Client: An aspartate sits on an exposed strand of my target, a Pseudomonas type II secretion system protein, with several threonines and a lysine nearby. I have a nanobody against that surface.

The target sequence is: MFFLPGMLKAREDSKLSTAITQLQKDFPGAIARQVSRTNTCSTTTITAAKLKERGLPDLTVWNTAWTVDAVTSNQVTISYTIDSTDTNAAADLATALNQSNNIVKNSATATGNTKVTVAYRCN

The starting nanobody is: QVQLQESGGGLVQPGGSLRLSCAASGSTSSIHRMGWYRQAPGKQRELVAAILDNGFIVYADSVKGRFTISRDNAKNTVYLQMNSLKPEDTAVYYCTAREWDSDEDYWGQGTQVTVSS

Predicted structure:
Amino acid sequence: MFFLPGMLKAREDSKLSTAITQLQKDFPGAIARQVSRTNTCSTTTITAAKLKERGLPDLTVWNTAWTVDAVTSNQVTISYTIDSTDTNAAADLATALNQSNNIVKNSATATGNTKVTVAYRCN
Amino acid sequence: QVQLQESGGGLVQPGGSLRLSCAASGSTSSIHRMGWYRQAPGKQRELVAAILDNGFIVYADSVKGRFTISRDNAKNTVYLQMNSLKPEDTAVYYCTAREWDSDEDYWGQGTQVTVSS
């Protein structure tokens, strides 16, 4: 006997796990590589296009956009959008990210169930 | 096609306060982020503060605790309250807006802030 809701939940859990890995590892890695390449953290050197050149995907795991929202001399802010049937996805993603050492401490913020905004150090 | 109009700059003594305003007009429905940059003579332009459509706020370390950014969504207007001003804050302040999924900002004409000791 197959339970359709259980299969949908398993697929959403897999997407969430992938998003956690992307935001905990791939985003800070791409930022670090871009800073190493340019020796600076600035609006002109840290853009979504440049981070995609450093290996980030064009879209989130939900096939929605992510953006570079702000760049200071020491910090990059990213928004990662979510289109999930799991009503806890954004909250769970923010909670997992806030346990990571790779983000600015406690900077991961869910907006309803539609996106997570998070900050990364860039030096 | 977004137009940004800054106001509120001027001359102020150290320790004083100013409030900058920036009104956005035109095709504003796709604006995801508004903020303020500044450029002092001989220096690179730097982000001062930004506010996202979800209320997330970013400040440069040099202004944290002294400056406050806020937004009136009904008026498409962003404000920068600048307290405890220092001579080092002297610069042209530019309002900016960025559309969703864009690497490019719209820029205002700038407003001069001068903090004279």
């Amino acid at each position: 006997m197959f339970f359709l809701p259980g299969m949908l939940k398993a697929r959403e859990d897999s997407k969430l796990s992938t998003a956690i890995t992307q935001l905990q590892k791939d985003f800070p890695g791409a930022i670090a590589r871009q800073v190493s390449r340019t020796n600076t953290c600035s609006t002109t050197t840290i853009t979504a296009a440049k981070l995609k050149e450093r290996g980030l995907p064009d879209l989130t795991v939900w096939n929605t956009a992510w953006t570079v929202d702000a760049v200071t001399s020491n910090q990059v802010t990213i928004s990662y959008t979510i289109d999930s049937t799991d009503t806890n996805a954004a909250a769970d993603l923010a909670t997992a990210l806030n346990q990571s050492n790779n983000i600015v401490k406690n900077s991961a913020t869910a907006t309803g169930n539609t996106k997570v905004t998070v900050a990364y150090r860039c030096n | 096609q977004v137009q940004l109009q800054e106001s509120g700059g001027g001359l102020v003594q150290p320790g004083g306060s100013l409030r900058l305003s920036c009104a956005a007009s035109g095709s504003t429905s796709s604006i995801h982020r508004m903020g303020w940059y500044r450029q002092a003579p001989g220096k690179q332009r730097e982000l001062v503060a930004a506010i996202l459509d979800n209320g997330f706020i970013v400040y440069a370390d040099s202004v944290k605790g002294r400056f406050t950014i806020s937004r009136d969504n009904a008026k498409n207007t962003v404000y920068l309250q600048m307290n405890s001003l220092k001579p080092e804050d002297t610069a042209v302040y530019y309002c900016t807006a960025r559309e969703w999924d864009s690497d490019e900002d719209y820029w205002g004409q700038g407003t001069q802030v001068t903090v004279s000791s």

Consultant: That aspartate is target D69. Numbering runs sequentially along each chain, without an antibody scheme. The structures and binding effects here all come from computation rather than measurement. Each trial is compared with the parent, the best design so far.

Client: Binder L52, in CDR2, rests against target D69. Is binding predicted to be better with L52V?

Consultant: No, worse, and the variant has no reliable pose. Valine is shorter and branches closer to the backbone, so it may not fill the space leucine does.

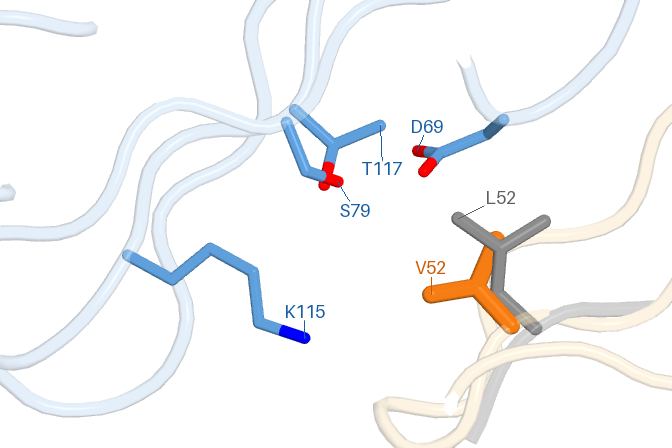
L52V near target D69, S79, K115 and T117, with the old side chain gray, the new one orange and target residues blue. These views use one predicted model apiece and draw its polar contacts as dashes; some don't hold up in repeat predictions, and the text doesn't count them.

Client: Binder R33, in CDR1, grazes target D69, and D101, in CDR3, grazes target W66 and T67. Does R33I with D101N improve on the parent?

Consultant: Yes, predicted binding improves, and this becomes the parent. I33 packs against D69, while N101 brushes target A65 and T67. A compact hydrophobic side chain may fit better than a flexible arginine, but neither substitution can be credited alone.

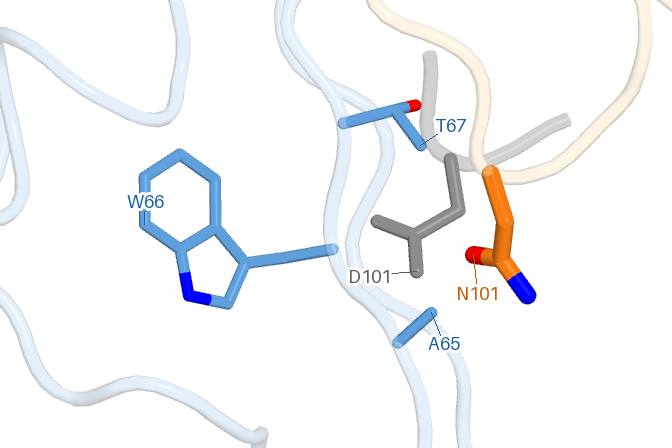
D101N beside target A65, W66 and T67.

Client: Binder W100, in CDR3, lies against target T81. What would you expect W100E to do to binding?

Consultant: Probably strengthen it, so it is carried forward. E100 only skims target K115, and binder H32 loses its hydrogen bond to target D69. The contacts don't explain the gain, though attraction between glutamate and lysine may contribute.

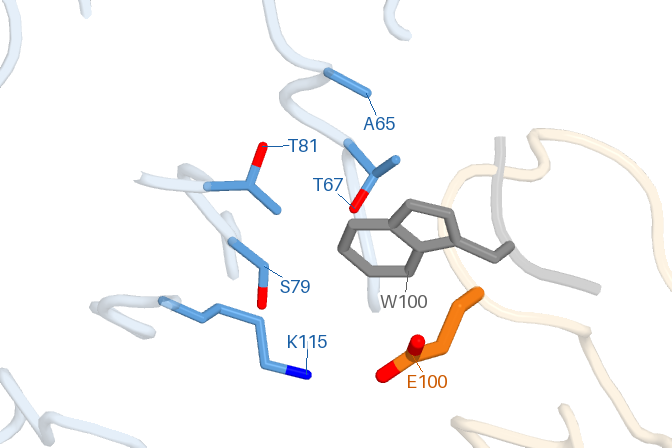
W100E with target A65, T67, S79, T81 and K115.

Client: Binder V58, in CDR2, packs against target A70. Would swapping the parent for V58P improve our hit?

Consultant: No, it is a predicted setback. Proline still meets A70, but binder N54 loses its hydrogen bond and packing with target T111, and binder F56 comes off target T117. Proline's constrained backbone may displace the rest of CDR2.

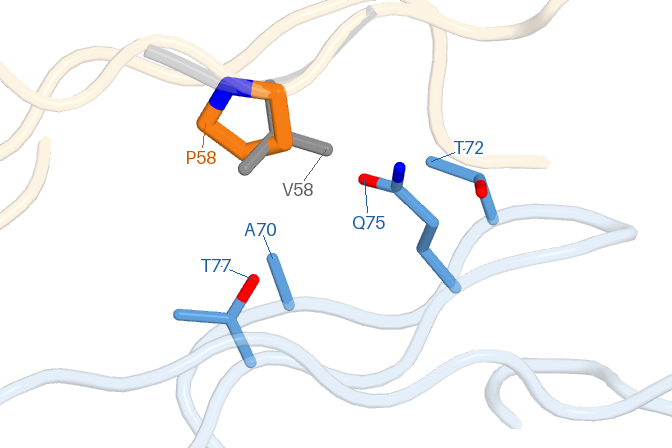
V58P with target A70, T72, Q75 and T77.

Client: Binder F56, also in CDR2, covers target T77 and T117. Does the model bind better with F56V?

Consultant: Yes, better, giving us a new parent. V56 keeps T117 and trades T77 for target T109. A small branched side chain may nestle among threonine methyl groups more easily than a broad ring.

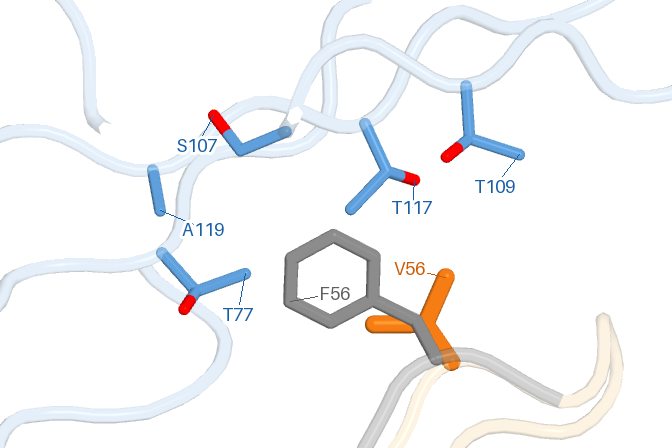
F56V among target T77, S107, T109, T117 and A119.

Client: Binder S102, in CDR3, makes no lasting contact with the target. Does S102G improve binding?

Consultant: No, predicted binding is on a par, and the parent stays. Glycine makes no steady contact either, so the serine hydroxyl seems to contribute little.

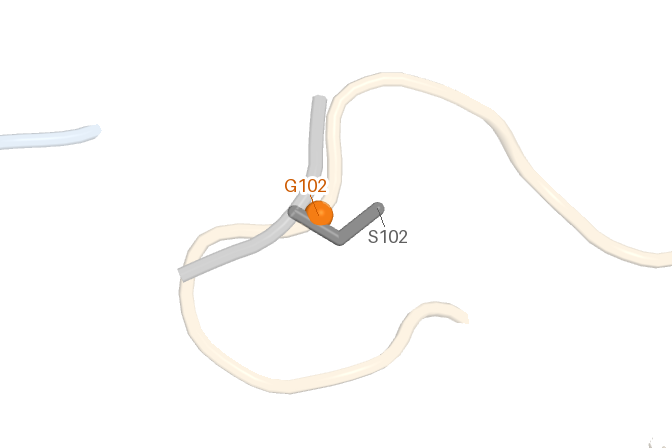
S102G, with no target residue close enough to draw.

Client: Back to binder V58, which sits against target A70. What do you expect from V58Q?

Consultant: Probably much weaker binding. Glutamine keeps the A70 contact and even adds a hydrogen bond to target T77, so the contacts alone don't account for it. Burying a polar amide where valine fits may cost more than that bond returns.

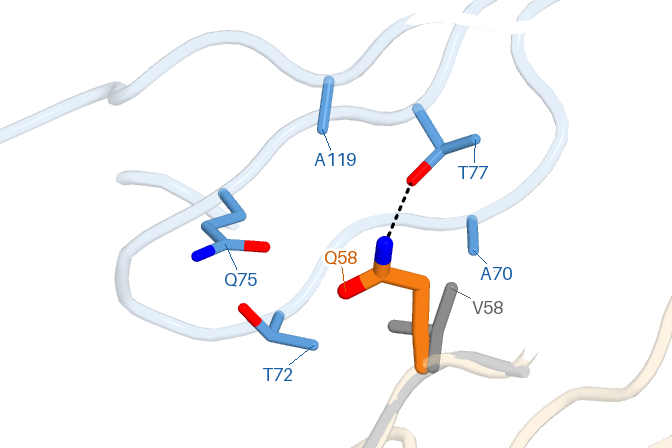
V58Q with target A70, T72, Q75, T77 and A119.

Client: Binder N54, in CDR2, hydrogen-bonds to target T111 and T117 and packs against T111. Would N54Y be an improvement?

Consultant: No, a large predicted setback. Tyrosine still leans on T111 but makes neither hydrogen bond. Asparagine's short amide can both donate and accept, which likely suits the two threonine hydroxyls better than a bulky ring.

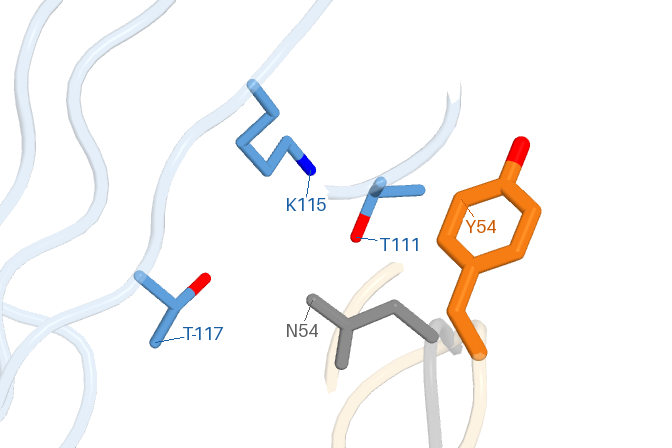
N54Y beside target T111, K115 and T117.

Client: Binder Y59, in CDR2, just brushes target T72. Is binding better with Y59W?

Consultant: No, it is predicted to be worse. Tryptophan touches T72 just as lightly, so the contacts offer no explanation. The larger ring might sit less comfortably within the nanobody itself.

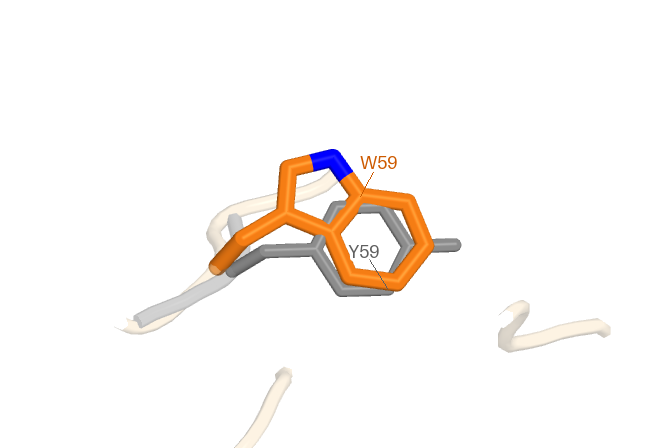
Y59W, with no target residue near enough to show.

Client: Binder I33 packs against target D69. Compared with the parent, does I33S improve binding?

Consultant: No, predicted binding declines. Serine keeps no steady contact with the target. Although D69 is charged, this position seems to benefit more from nonpolar bulk against it than from a small hydroxyl.

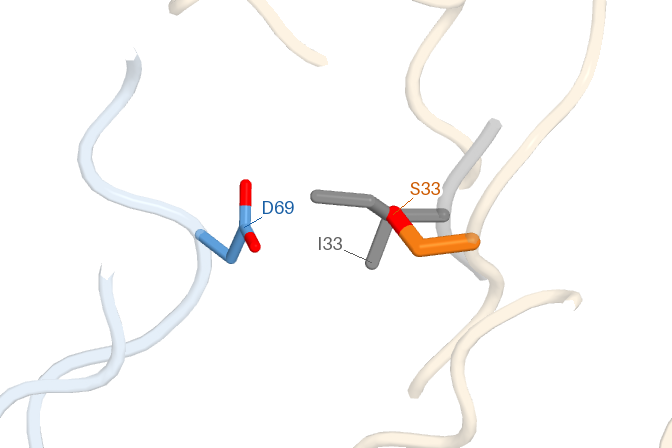
I33S beside target D69.

Client: Binder N54 bonds to target T111 and T117, and binder V58 meets target A70. What would N54S and V58P do together?

Consultant: Probably weaken binding greatly. P58 stays on A70, while S54 only grazes target T109, T111 and T117, perhaps too short to bridge the hydroxyls. Proline is already unfavorable alone, so the loss can't all be assigned to serine.

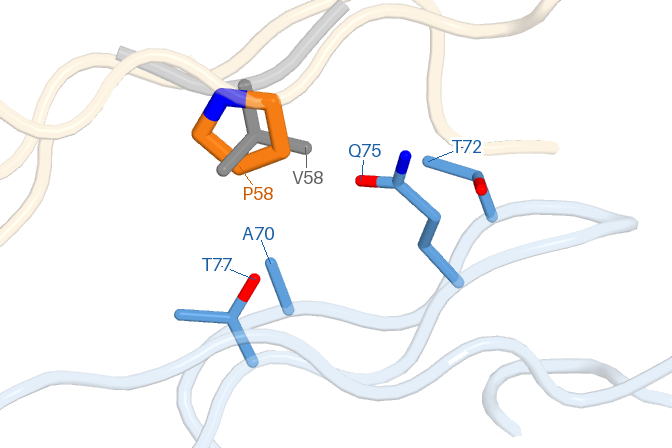
V58P with target A70, T72, Q75 and T77.

Client: Binder L52 rests on target D69, and binder N101 skims target A65. Would L52G with N101F improve our hit?

Consultant: No, it is a major predicted setback, with no dependable pose. Removing the leucine side chain may leave a gap, in keeping with L52V, but phenylalanine's share is unknown.

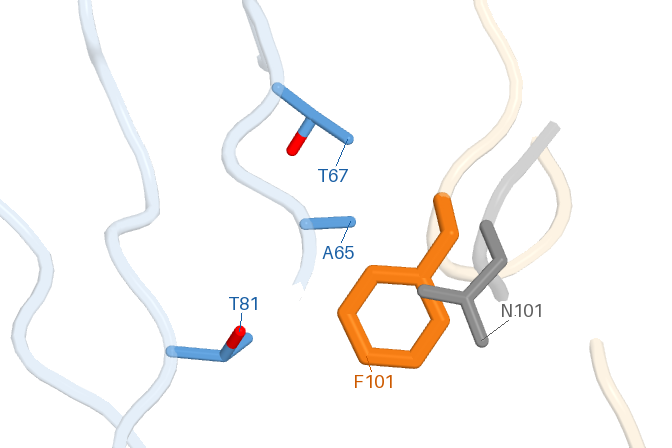
N101F near target A65, T67 and T81.

Client: Binder H32, in CDR1, now only lightly touches target D69 and K115. Does the nanobody bind better with H32D?

Consultant: No, far worse in the prediction, and it settles into no clear pose. A carboxylate here probably repels D69, outweighing any attraction to K115. Even a light contact can restrict which charge fits.

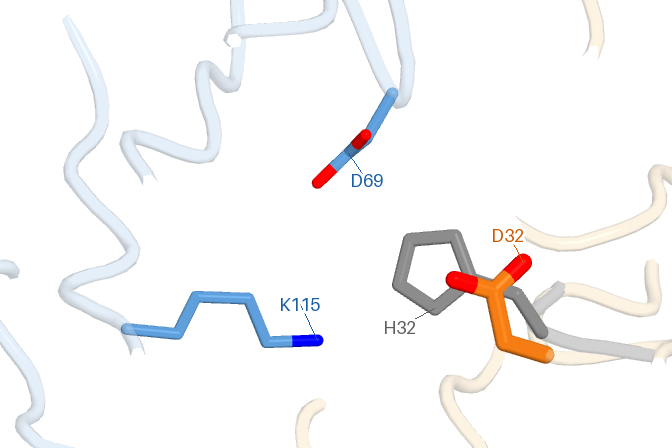
H32D laid onto the parent's pose, beside target D69 and K115.

Client: Binder S102 still has no steady partner on the target. Does the S102T version improve binding?

Consultant: No, computed binding is about level, so serine stays. Threonine just reaches target T67. Together with the glycine result, this suggests a peripheral position that tolerates small side chains.

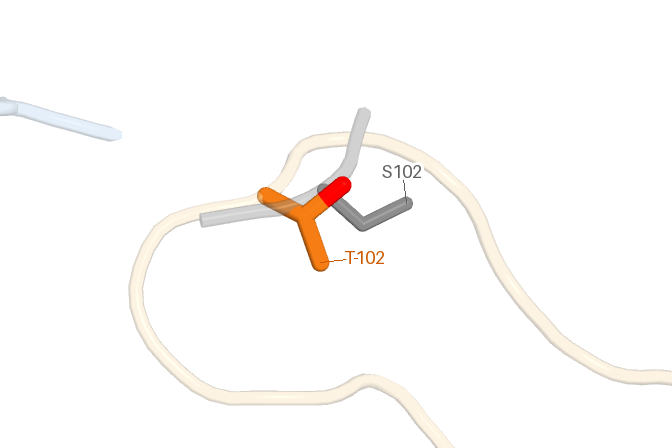
S102T, with no target residue within drawing range.

Client: Binder A50, in CDR2, makes glancing contact with target A70. What would you expect of A50F?

Consultant: Probably a sharp weakening. Phenylalanine does pack against A70, but binder L47 and V58 already surround that residue. The ring may crowd a spot with room for little more than a methyl group.

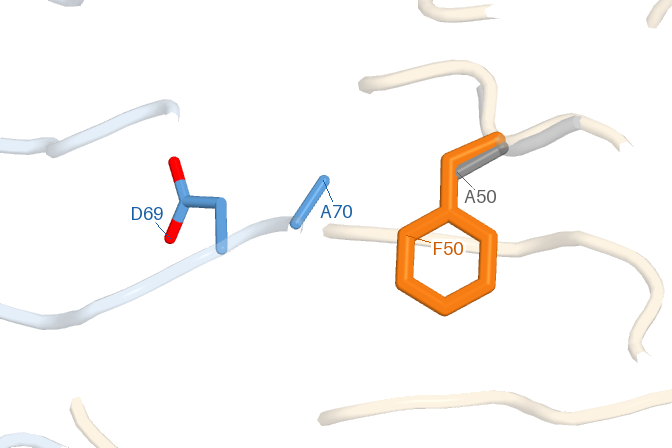
A50F facing target D69 and A70.

Client: Binder N54 bridges target T111 and T117, while binder Y59 grazes target T72. Would N54Y with Y59E be an improvement?

Consultant: No, another large predicted setback. Y54 packs against T111 and this time hydrogen-bonds to T117, while E59 still grazes T72. N54Y alone does comparable damage, so it could be enough to explain this, leaving glutamate's effect unclear.

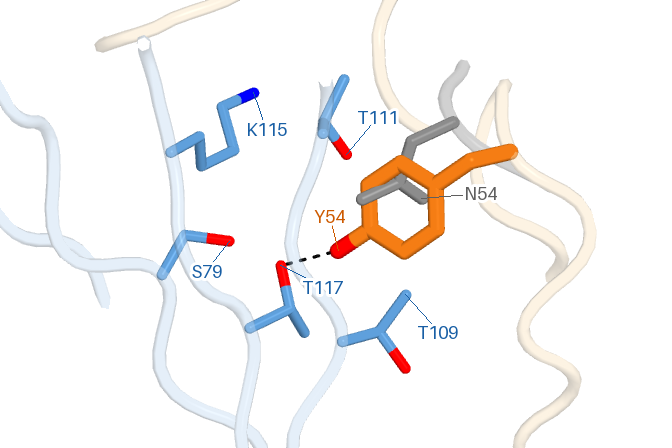
N54Y with target S79, T109, T111, K115 and T117.

Client: Binder I33 lies against target D69, and binder Y59 brushes target T72. Is binding better with I33V plus Y59F?

Consultant: No, it is predicted to be about the same, and the parent is kept. Both contacts persist, and binder H32 regains a hydrogen bond and packing with D69. These conservative changes seem tolerated together, though opposite effects could be cancelling.

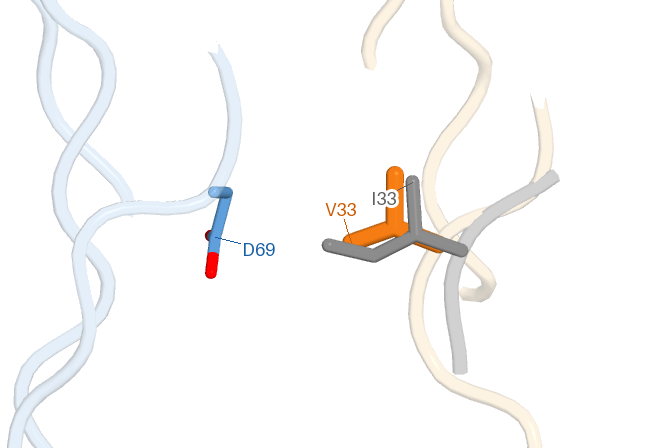
I33V beside target D69.

Client: Starting again from binder N54 on target T111 and T117, and binder Y59 at the edge of target T72, does N54D with Y59W improve binding?

Consultant: No, predicted binding declines steeply, and no trustworthy pose emerges. Y59W is unfavorable alone, but less so than this pair, which casts suspicion on the aspartate.

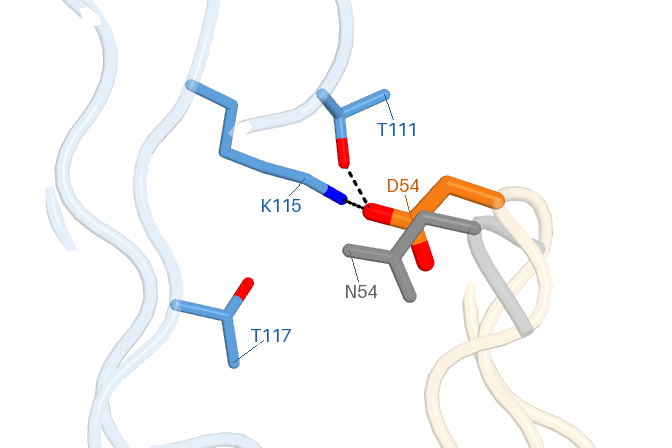
N54D near target T111, K115 and T117.

Client: What would N54D do by itself, replacing the binder amide that bonds to target T111 and T117?

Consultant: Probably weaken binding severely, again without a reliable pose. Aspartate has nearly asparagine's shape, but cannot donate a side-chain hydrogen bond and puts another negative charge beside binder D53. Either could matter. Across the variants here, a neutral amide of this length looks like the best fit.

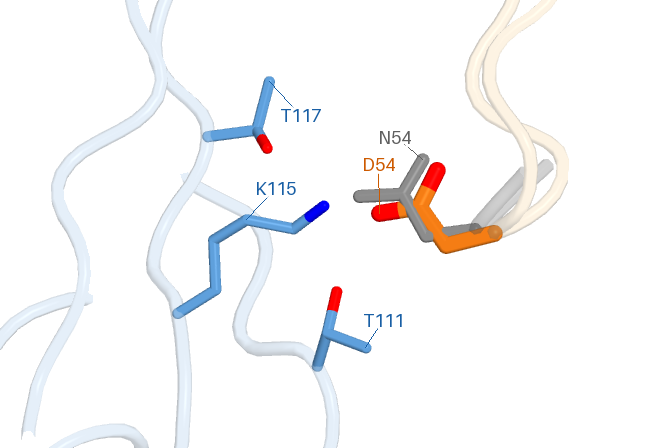
N54D laid onto the parent's pose, with target T111, K115 and T117.

Client: Which design comes out best overall?

Consultant: The one carrying R33I, F56V, W100E and D101N. It is predicted to bind far better than the start, and its modelled interface is confident.

Its sequence is: QVQLQESGGGLVQPGGSLRLSCAASGSTSSIHIMGWYRQAPGKQRELVAAILDNGVIVYADSVKGRFTISRDNAKNTVYLQMNSLKPEDTAVYYCTAREENSDEDYWGQGTQVTVSS

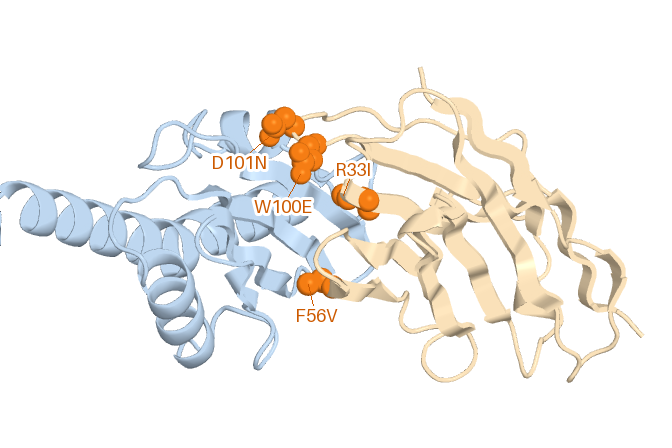
The whole final complex, target pale blue and binder pale orange, with side chains that differ from the start as orange spheres.

Client: So what does this target want from a binder?

Consultant: The predictions favor a close fit against its strands, largely through CDR2. Binder N54 supplies a neutral amide to target T111 and T117, with a small hydrophobic V56 against target T109 and T117. Target D69 is best covered by aliphatic side chains, binder L52 and I33, with valine apparently tolerable at 33. Around target A70, the predictions favor binder V58 and a small A50.

Other modelled contacts persist but are not tested by substitution. Binder D53 forms a salt bridge with target K115, binder D61 hydrogen-bonds to target N74, and binder R98 bonds to the backbone of target V68. Binder framework residues Y37 and L47 pack against target T43 and A70, respectively.

On the binder, the predictions argue against aspartate at 32 or 54, shrinking 52, serine at 33, proline or glutamine at 58, and tryptophan at 59. They also disfavor the aromatic rings tried at 50, 54, 56 and 100. This surface appears to reward side chains of fitting size and charge more than added bulk or an extra hydrogen bond.